# Side-chain changes in a minibinder for proteasome assembly chaperone 4

The target is proteasome assembly chaperone 4 from Naegleria. Its site combines a largely hydrophobic face of β-strands with a neighbouring helix and several loops rich in polar residues.

Target sequence: MSDATLLQTINKMDASSNEMSIRPEKIVDSKLQIHKYCVPYLNEEKIYILVIINATTNQVWVWIGSQEAPTFKYLSIAMQSRLSPTPICTSVIGHSSMGLPSISSSIAERLTMKFKRVFIVSYNLKEDQDGQLQLFAEKNVFDIFKKLLN

Starting binder, 94 residues: MEKNNVNEEKVREIARKYDLELDRNMIELLKLVSENLSPETSKGVAYVIFLNLLMEIGGKKGFDSEIARELKEAFGFSEEKIKQVISLFEKYNQ

Modelled complex:
């Protein structure tokens, strides 16, 4: 019943192997660039950030979670509009409370505004009392993309 | 908690229709959805597959009038949600 299988499966994906092999037709090397981060927060907490970049489309998926609860409860997508400077954002999984945007949507919108790419964001960390965990996670995500995307 | 039943054969049919190549990691995700995942995680992985498929389609040919129904048959998501996401990708590709 644990969702730890998702992390285990993603960890098994071959992100860097390009070694030649003899293969049947229709098998192609992965065009998904996978980056994995583990960031310590306070004493014993660890934040996991998984980034998948689709090299063909330059679209970016970000999962943010913890080892103890590797859940996938929220998913939002944001894209730059050609008709407006404000990104278009929608929640694909999860509910906004009383019309307020989710954390995933807020992060996706800000990432799209900054980096001008399609961002698909899943933020799954538990809500903390003062929001410092969220701020820390967001800062680390932005710092990662400053390095990865210029 | 709702269970998402991804129809792998239907996903492959959509990929062939739009001349898309399925990479190794996408195949692993398709297999994972059919295995022993929690319903929540299975739904999340199914959406990642769905969004990547839409991005590939939108980047090549655009969306025809039947794609929303085909995606509903393949992924089991609500047609309303599918059309909402398709509308976003259509704006992005204009």

All structures are computed, and every gain or loss in binding reflects how a prediction rates the interface, with nothing measured. Each mutant is made from and compared with the reference, the best design up to that point.

## 1. L51→Y/M55→K

Both positions lie in binder helix 3, where L51 rests against target I120 and M55 against target T57 and Q59. Predicted affinity falls, and the mutant cannot be placed reliably. Tyrosine may crowd the hydrophobic face, or lysine may bring an unwelcome charge, but the pair leaves the cause open.

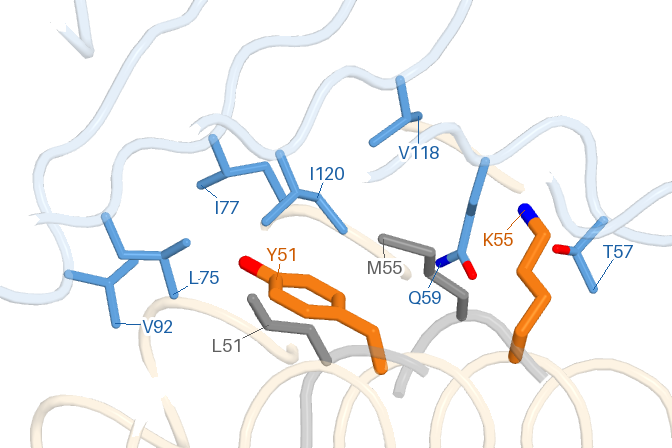
L51→Y/M55→K near target T57, Q59 and I120, with old side chains gray, new ones orange and target residues blue. These views use one predicted model apiece and draw its polar contacts as dashes; the description keeps to bonds found in a majority of the models.

## 2. L22→I/D23→Y

In a binder loop, L22 grazes target K26 and V28, while D23 contacts target S30 and L32 and hydrogen-bonds to the K31 backbone. The mutant is inferior by the score. Its position is uncertain; replacing a small hydrogen-bonding group with a ring is one possible cause.

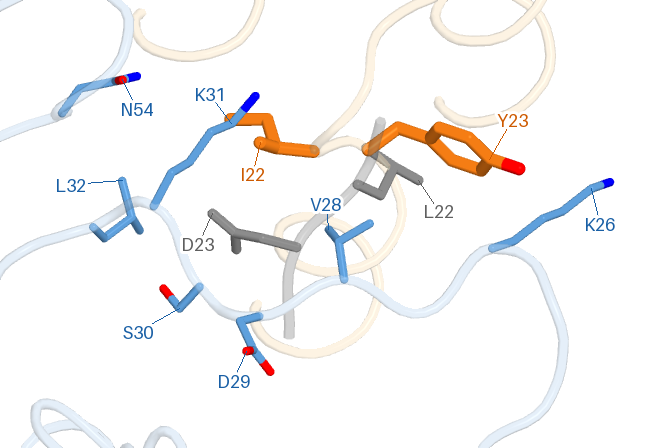
L22→I/D23→Y laid onto the reference pose, near target K26, V28, S30 and K31.

## 3. L22→F/E56→Q

Binder L22 has only slight contact with the target, whereas E56, in helix 3, forms a salt bridge with target K31. Predicted affinity is about level, so the reference stays. F22 makes backbone hydrogen bonds with target K26 and V28, and Q56 has no lasting partner. The salt bridge may be dispensable, or its loss may be offset.

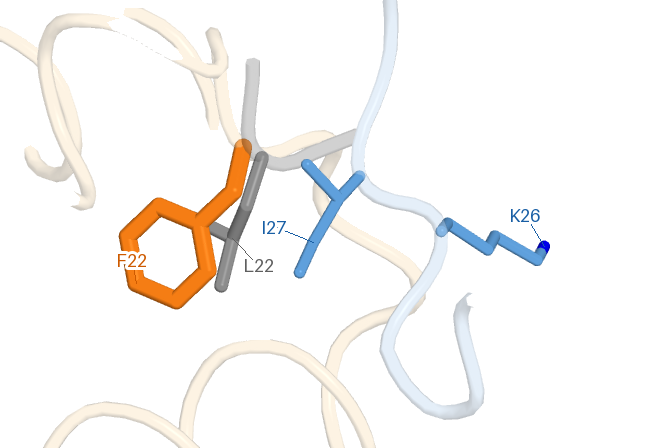
L22→F beside target K26 and I27.

## 4. E56→R

This change reverses the charge of the binder residue paired with target K31. The modelled interface deteriorates, leaving no dependable pose. Since neutral glutamine is tolerated in mutant 3, arginine's bulk or repulsion from K31 is a likelier cause than the missing salt bridge.

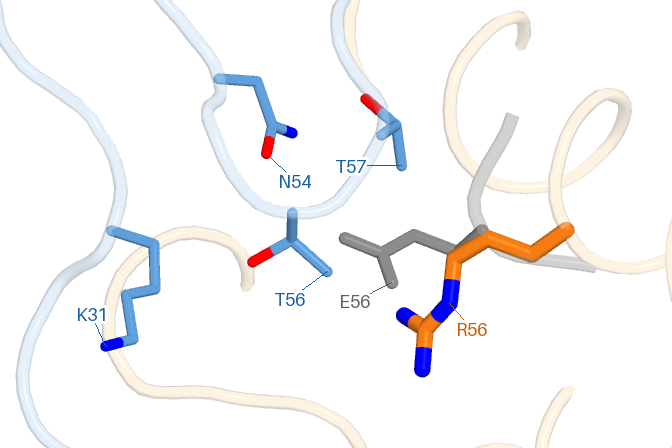
E56→R near target K31, N54, T56 and T57.

## 5. D23→E/G44→D

Binder D23 hydrogen-bonds to the target K31 backbone, and G44, in helix 3, lightly brushes target F72 and I93. Predicted affinity is lower, with no settled binding position. The longer acid may misplace the hydrogen bond, or the new aspartate may sit poorly beside hydrophobic residues.

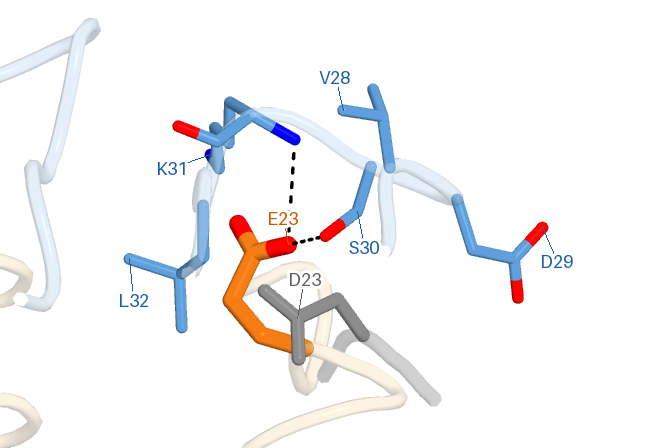
D23→E beside the target stretch from V28 to L32.

## 6. V45→I

Binder V45, in helix 3, only skims target L6 and F72. The score hardly moves, and the change is not kept. I45 makes no persistent target contact, suggesting that an extra methyl group has little to offer here.

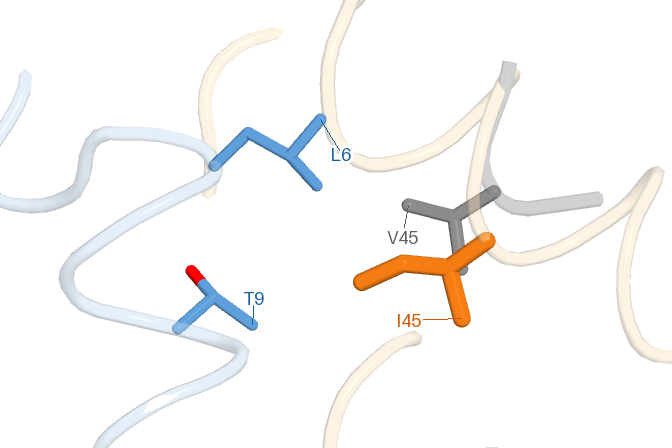
V45→I near target L6 and T9.

## 7. L22→Y/L32→F

Binder L22 lies at the edge of target K26 and V28, and binder L32, in helix 2, meets T9 of the target helix. Predicted affinity falls, and no trustworthy pose emerges. Phenylalanine is tolerated at position 22 in mutant 3, which points tentatively to the tyrosine hydroxyl or to crowding at position 32.

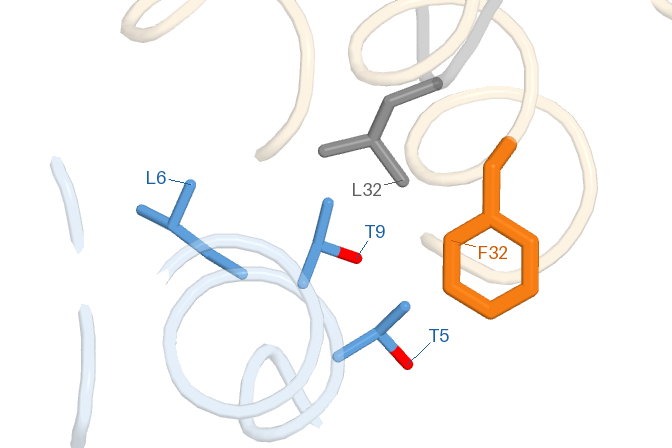
L32→F laid onto the reference pose, near target T5, L6 and T9.

## 8. N25→K/V48→L

Binder N25, in helix 2, touches target M13 and hydrogen-bonds to S30; V48, in helix 3, sits against target W61 and F72. Predicted affinity rises, and this mutant becomes the reference. K25 lies along target S30, L32 and I34, L48 keeps the W61 contact, and binder M26 now reaches target L32. The longer side chains probably cover more hydrophobic surface, though neither can be credited alone.

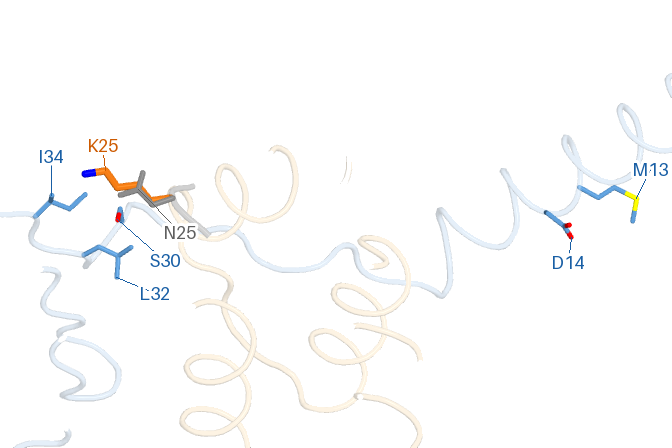
N25→K among target M13, D14, S30, L32 and I34.

## 9. L22→R

In the new reference, binder L22 forms backbone-to-backbone hydrogen bonds with target K26 and V28. The modelled interface deteriorates sharply, and the placement becomes unreliable. Arginine could make the same backbone bonds, so its charge may instead unsettle the loop or repel target K26.

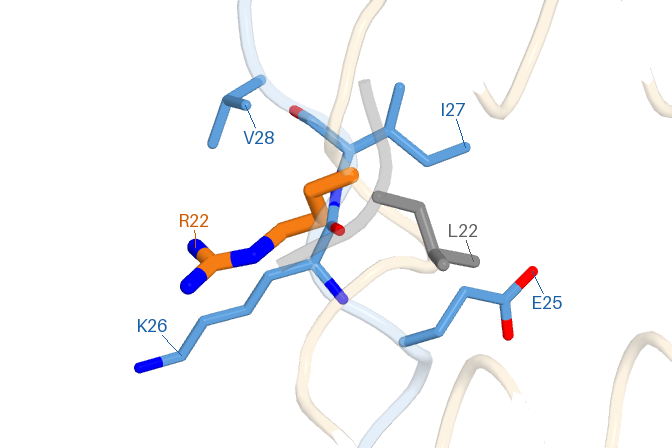
L22→R laid onto the reference pose, beside target E25, K26, I27 and V28.

## 10. D23→N

Binder D23 now hydrogen-bonds to both target S30 and the K31 backbone, and touches target L32. Predicted affinity is far lower, with no credible pose. Asparagine is nearly the same size, which suggests that the carboxylate matters, through its charge or its two hydrogen-bond acceptors.

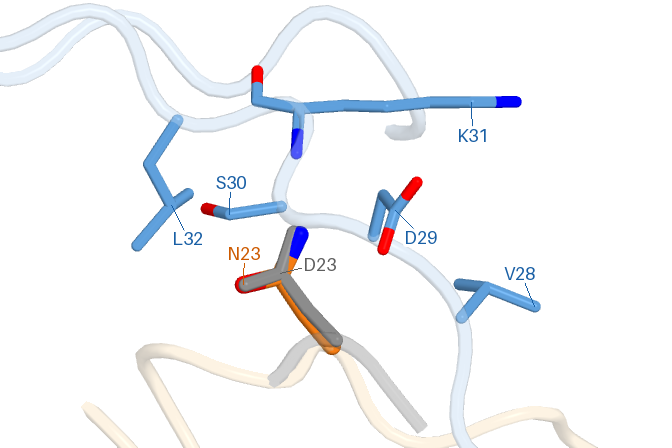
D23→N laid onto the reference pose, near target S30, K31 and L32.

## 11. E56→V

In this reference, binder E56 leans on target T57 and lacks its earlier salt bridge. Predicted affinity is essentially unchanged, and glutamate is retained. V56 makes only glancing contact with T57. As with glutamine, a neutral residue is tolerated, so the acid probably contributes little.

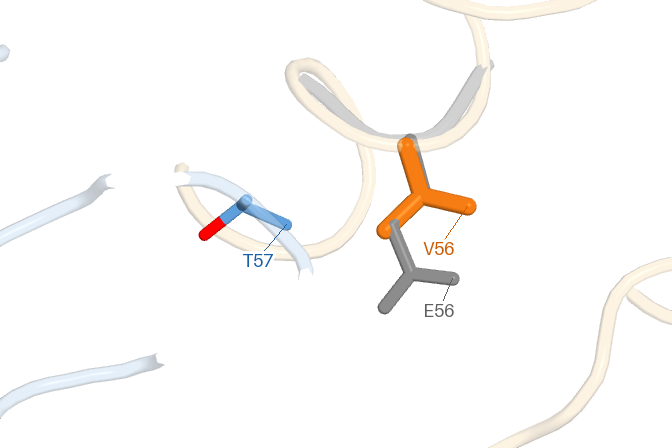
E56→V beside target T57, with the old binder laid onto the new pose.

## 12. L20→E/L88→M

Binder loop residue L20 grazes target K26, while L88, in helix 5, contacts target I77, M79 and I88. The mutant is far inferior by the score and has no well-defined placement. Glutamate might disturb the loop, or methionine might fit the strands poorly; the two effects cannot be separated.

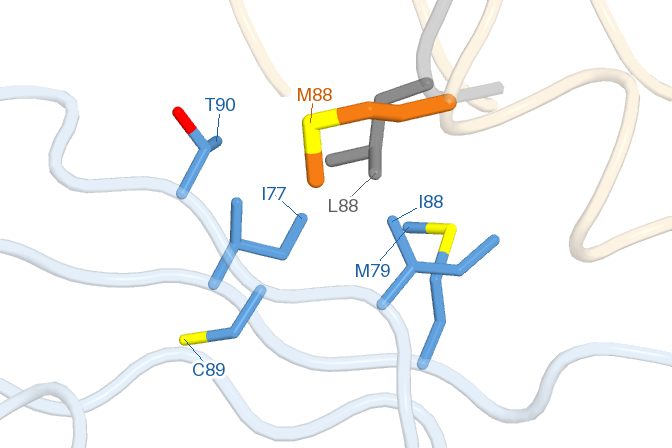
L88→M laid onto the reference pose, near target I77, M79, I88 and T90.

## 13. D23→E/Y92→N

Binder D23 bonds to target S30 and K31, and Y92, in helix 5, covers target M79 and V118. Predicted affinity falls steeply, and the pose is in doubt. Asparagine offers much less hydrophobic surface than tyrosine, but D23→E also appears in mutant 5 and could account for the loss.

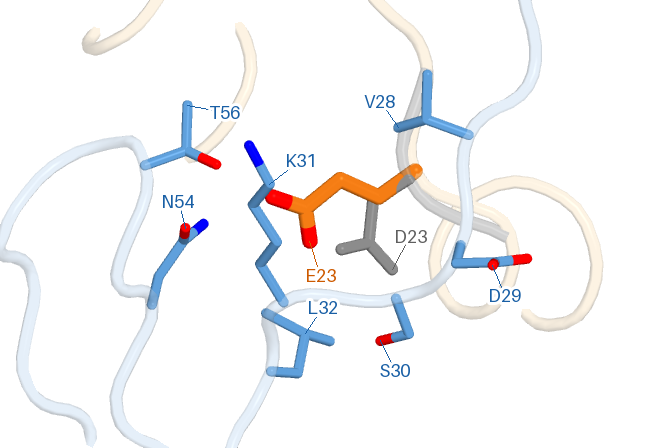
D23→E laid onto the reference pose, near target S30, K31, L32 and N54.

## 14. M55→Q

Binder M55 rests against target T57, Q59 and V118. The modelled interface improves, and the change is carried forward. Q55 hydrogen-bonds to Q59 and the T57 backbone, while binder E40 gains contacts with target F72 and K73. A neutral amide with methionine's reach appears to suit this polar rim.

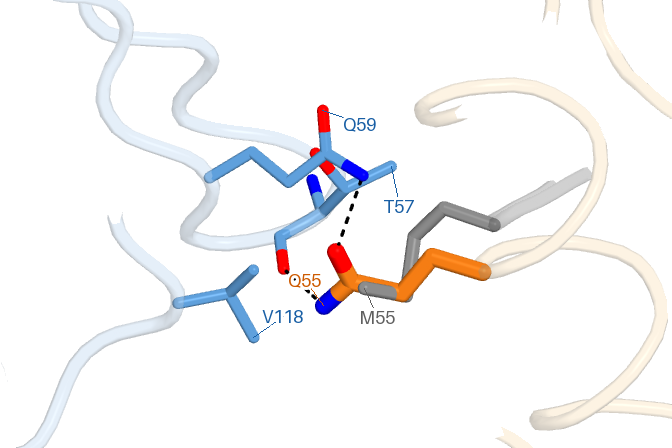
M55→Q near target T57, Q59 and V118.

## 15. L48→V/L51→K

Binder L48 contacts target W61 and L75. Binder L51 sits against target I77, V92 and I120, with a backbone hydrogen bond to Q59. Predicted affinity is much lower, and the binder finds no convincing position. The starting design accommodates V48, so burying a lysine among hydrophobic residues is the more plausible cause.

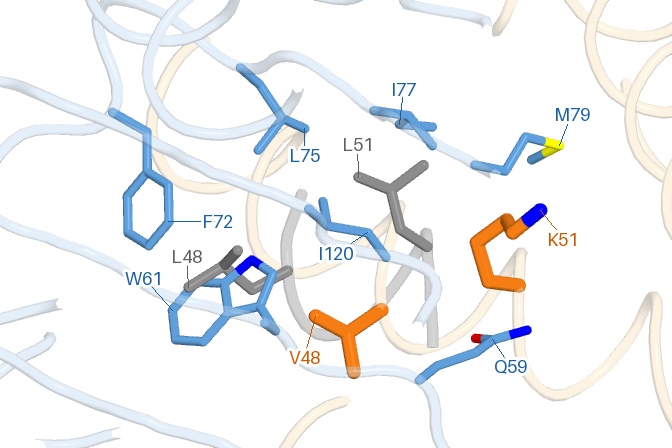
L48→V/L51→K near target W61, L75, I77 and I120.

## 16. L88→T

Binder L88 lies across target M79, I88 and T90. The mutant is superior by the score and replaces the reference. T88 gives up the I88 contact, keeps the other two and adds a hydrogen bond to T90, as binder Q84 loses its own bond to that residue. A short side chain with both methyl and hydroxyl groups seems well matched to this mixed surface.

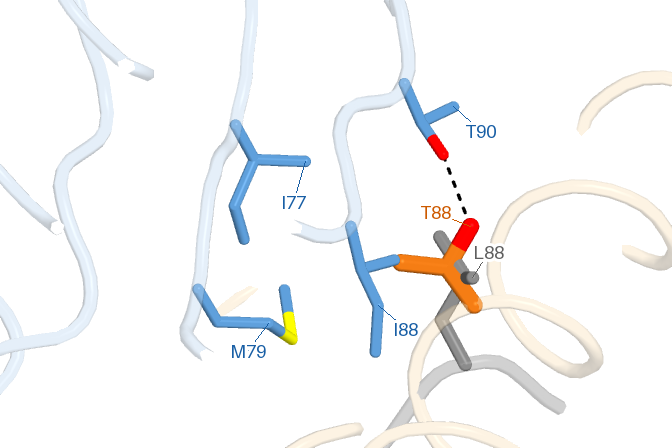
L88→T near target I77, M79, I88 and T90.

## 17. L22→E/Y47→W

Binder L22 pairs its backbone with target K26 and V28, and Y47, in helix 3, nestles against target L75, V92 and I93. The modelled interface deteriorates greatly, with no secure pose. Position 22 may tolerate neither charge, or tryptophan may be too large for the space tyrosine fills.

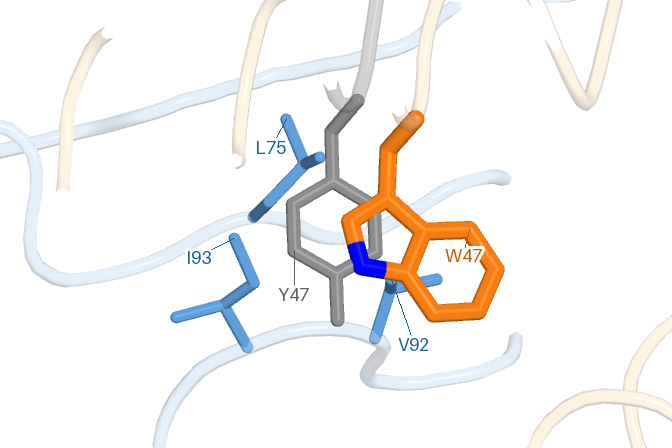
Y47→W against target L75, V92 and I93.

## 18. K43→R/V85→L

Binder K43, in helix 3, contacts target I93, while V85, in helix 5, only just reaches target V92. Predicted affinity is higher, and both changes are kept. R43 stays on I93, L85 presses against target T90 and V92, and binder L29 and L48 gain contacts with target W61 and F72, respectively. Leucine plausibly fills a gap, although its effect is not isolated from arginine's.

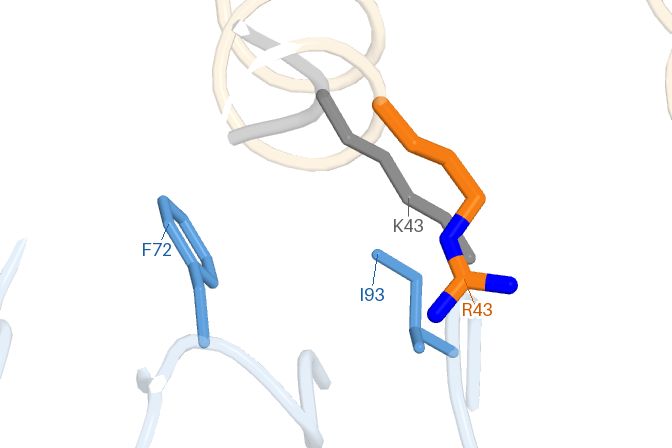
K43→R near target F72 and I93.

## The resulting design

Mutant 18 is the best overall, with a confidently modelled interface and predicted affinity far above that of the start. It carries N25→K/K43→R/V48→L/M55→Q/V85→L/L88→T.

Final sequence: MEKNNVNEEKVREIARKYDLELDRKMIELLKLVSENLSPETSRGVAYLIFLNLLQEIGGKKGFDSEIARELKEAFGFSEEKIKQLISTFEKYNQ

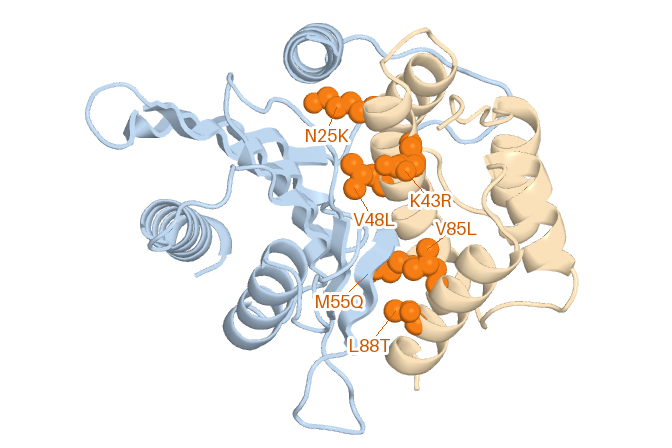
The final complex, with the target pale blue, the binder pale orange and side chains that differ from the start shown as orange spheres.

## What the predictions favor for this target

The predictions favor hydrophobic coverage of the target strands. Binder Y47, L48 and L51 lie over target W61, L75, I77, V92, I93 and I120, and binder L85, F89 and Y92 extend the cover to target M79, T90 and V118. Leucine at positions 48 and 85, like arginine at 43, is supported only as part of a paired change.

At the polar margins, the predictions favor neutral hydrogen-bonding groups: binder Q55 for target T57 and Q59, and binder T88 for target T90. Along the target stretch from K26 to L32, they favor a hydrophobic residue at binder position 22 and aspartate at 23. Binder K25, also introduced in a pair, spans target L32 and I34 and forms a salt bridge with D14 in the final model.

The clearest changes to avoid are arginine at binder position 22 or 56 and asparagine at 23, each of which lowers predicted affinity alone. Paired changes also caution against other replacements of D23, against lysine or tyrosine at 51, and against larger side chains at 32, 44 and 47, although none of these is tested separately.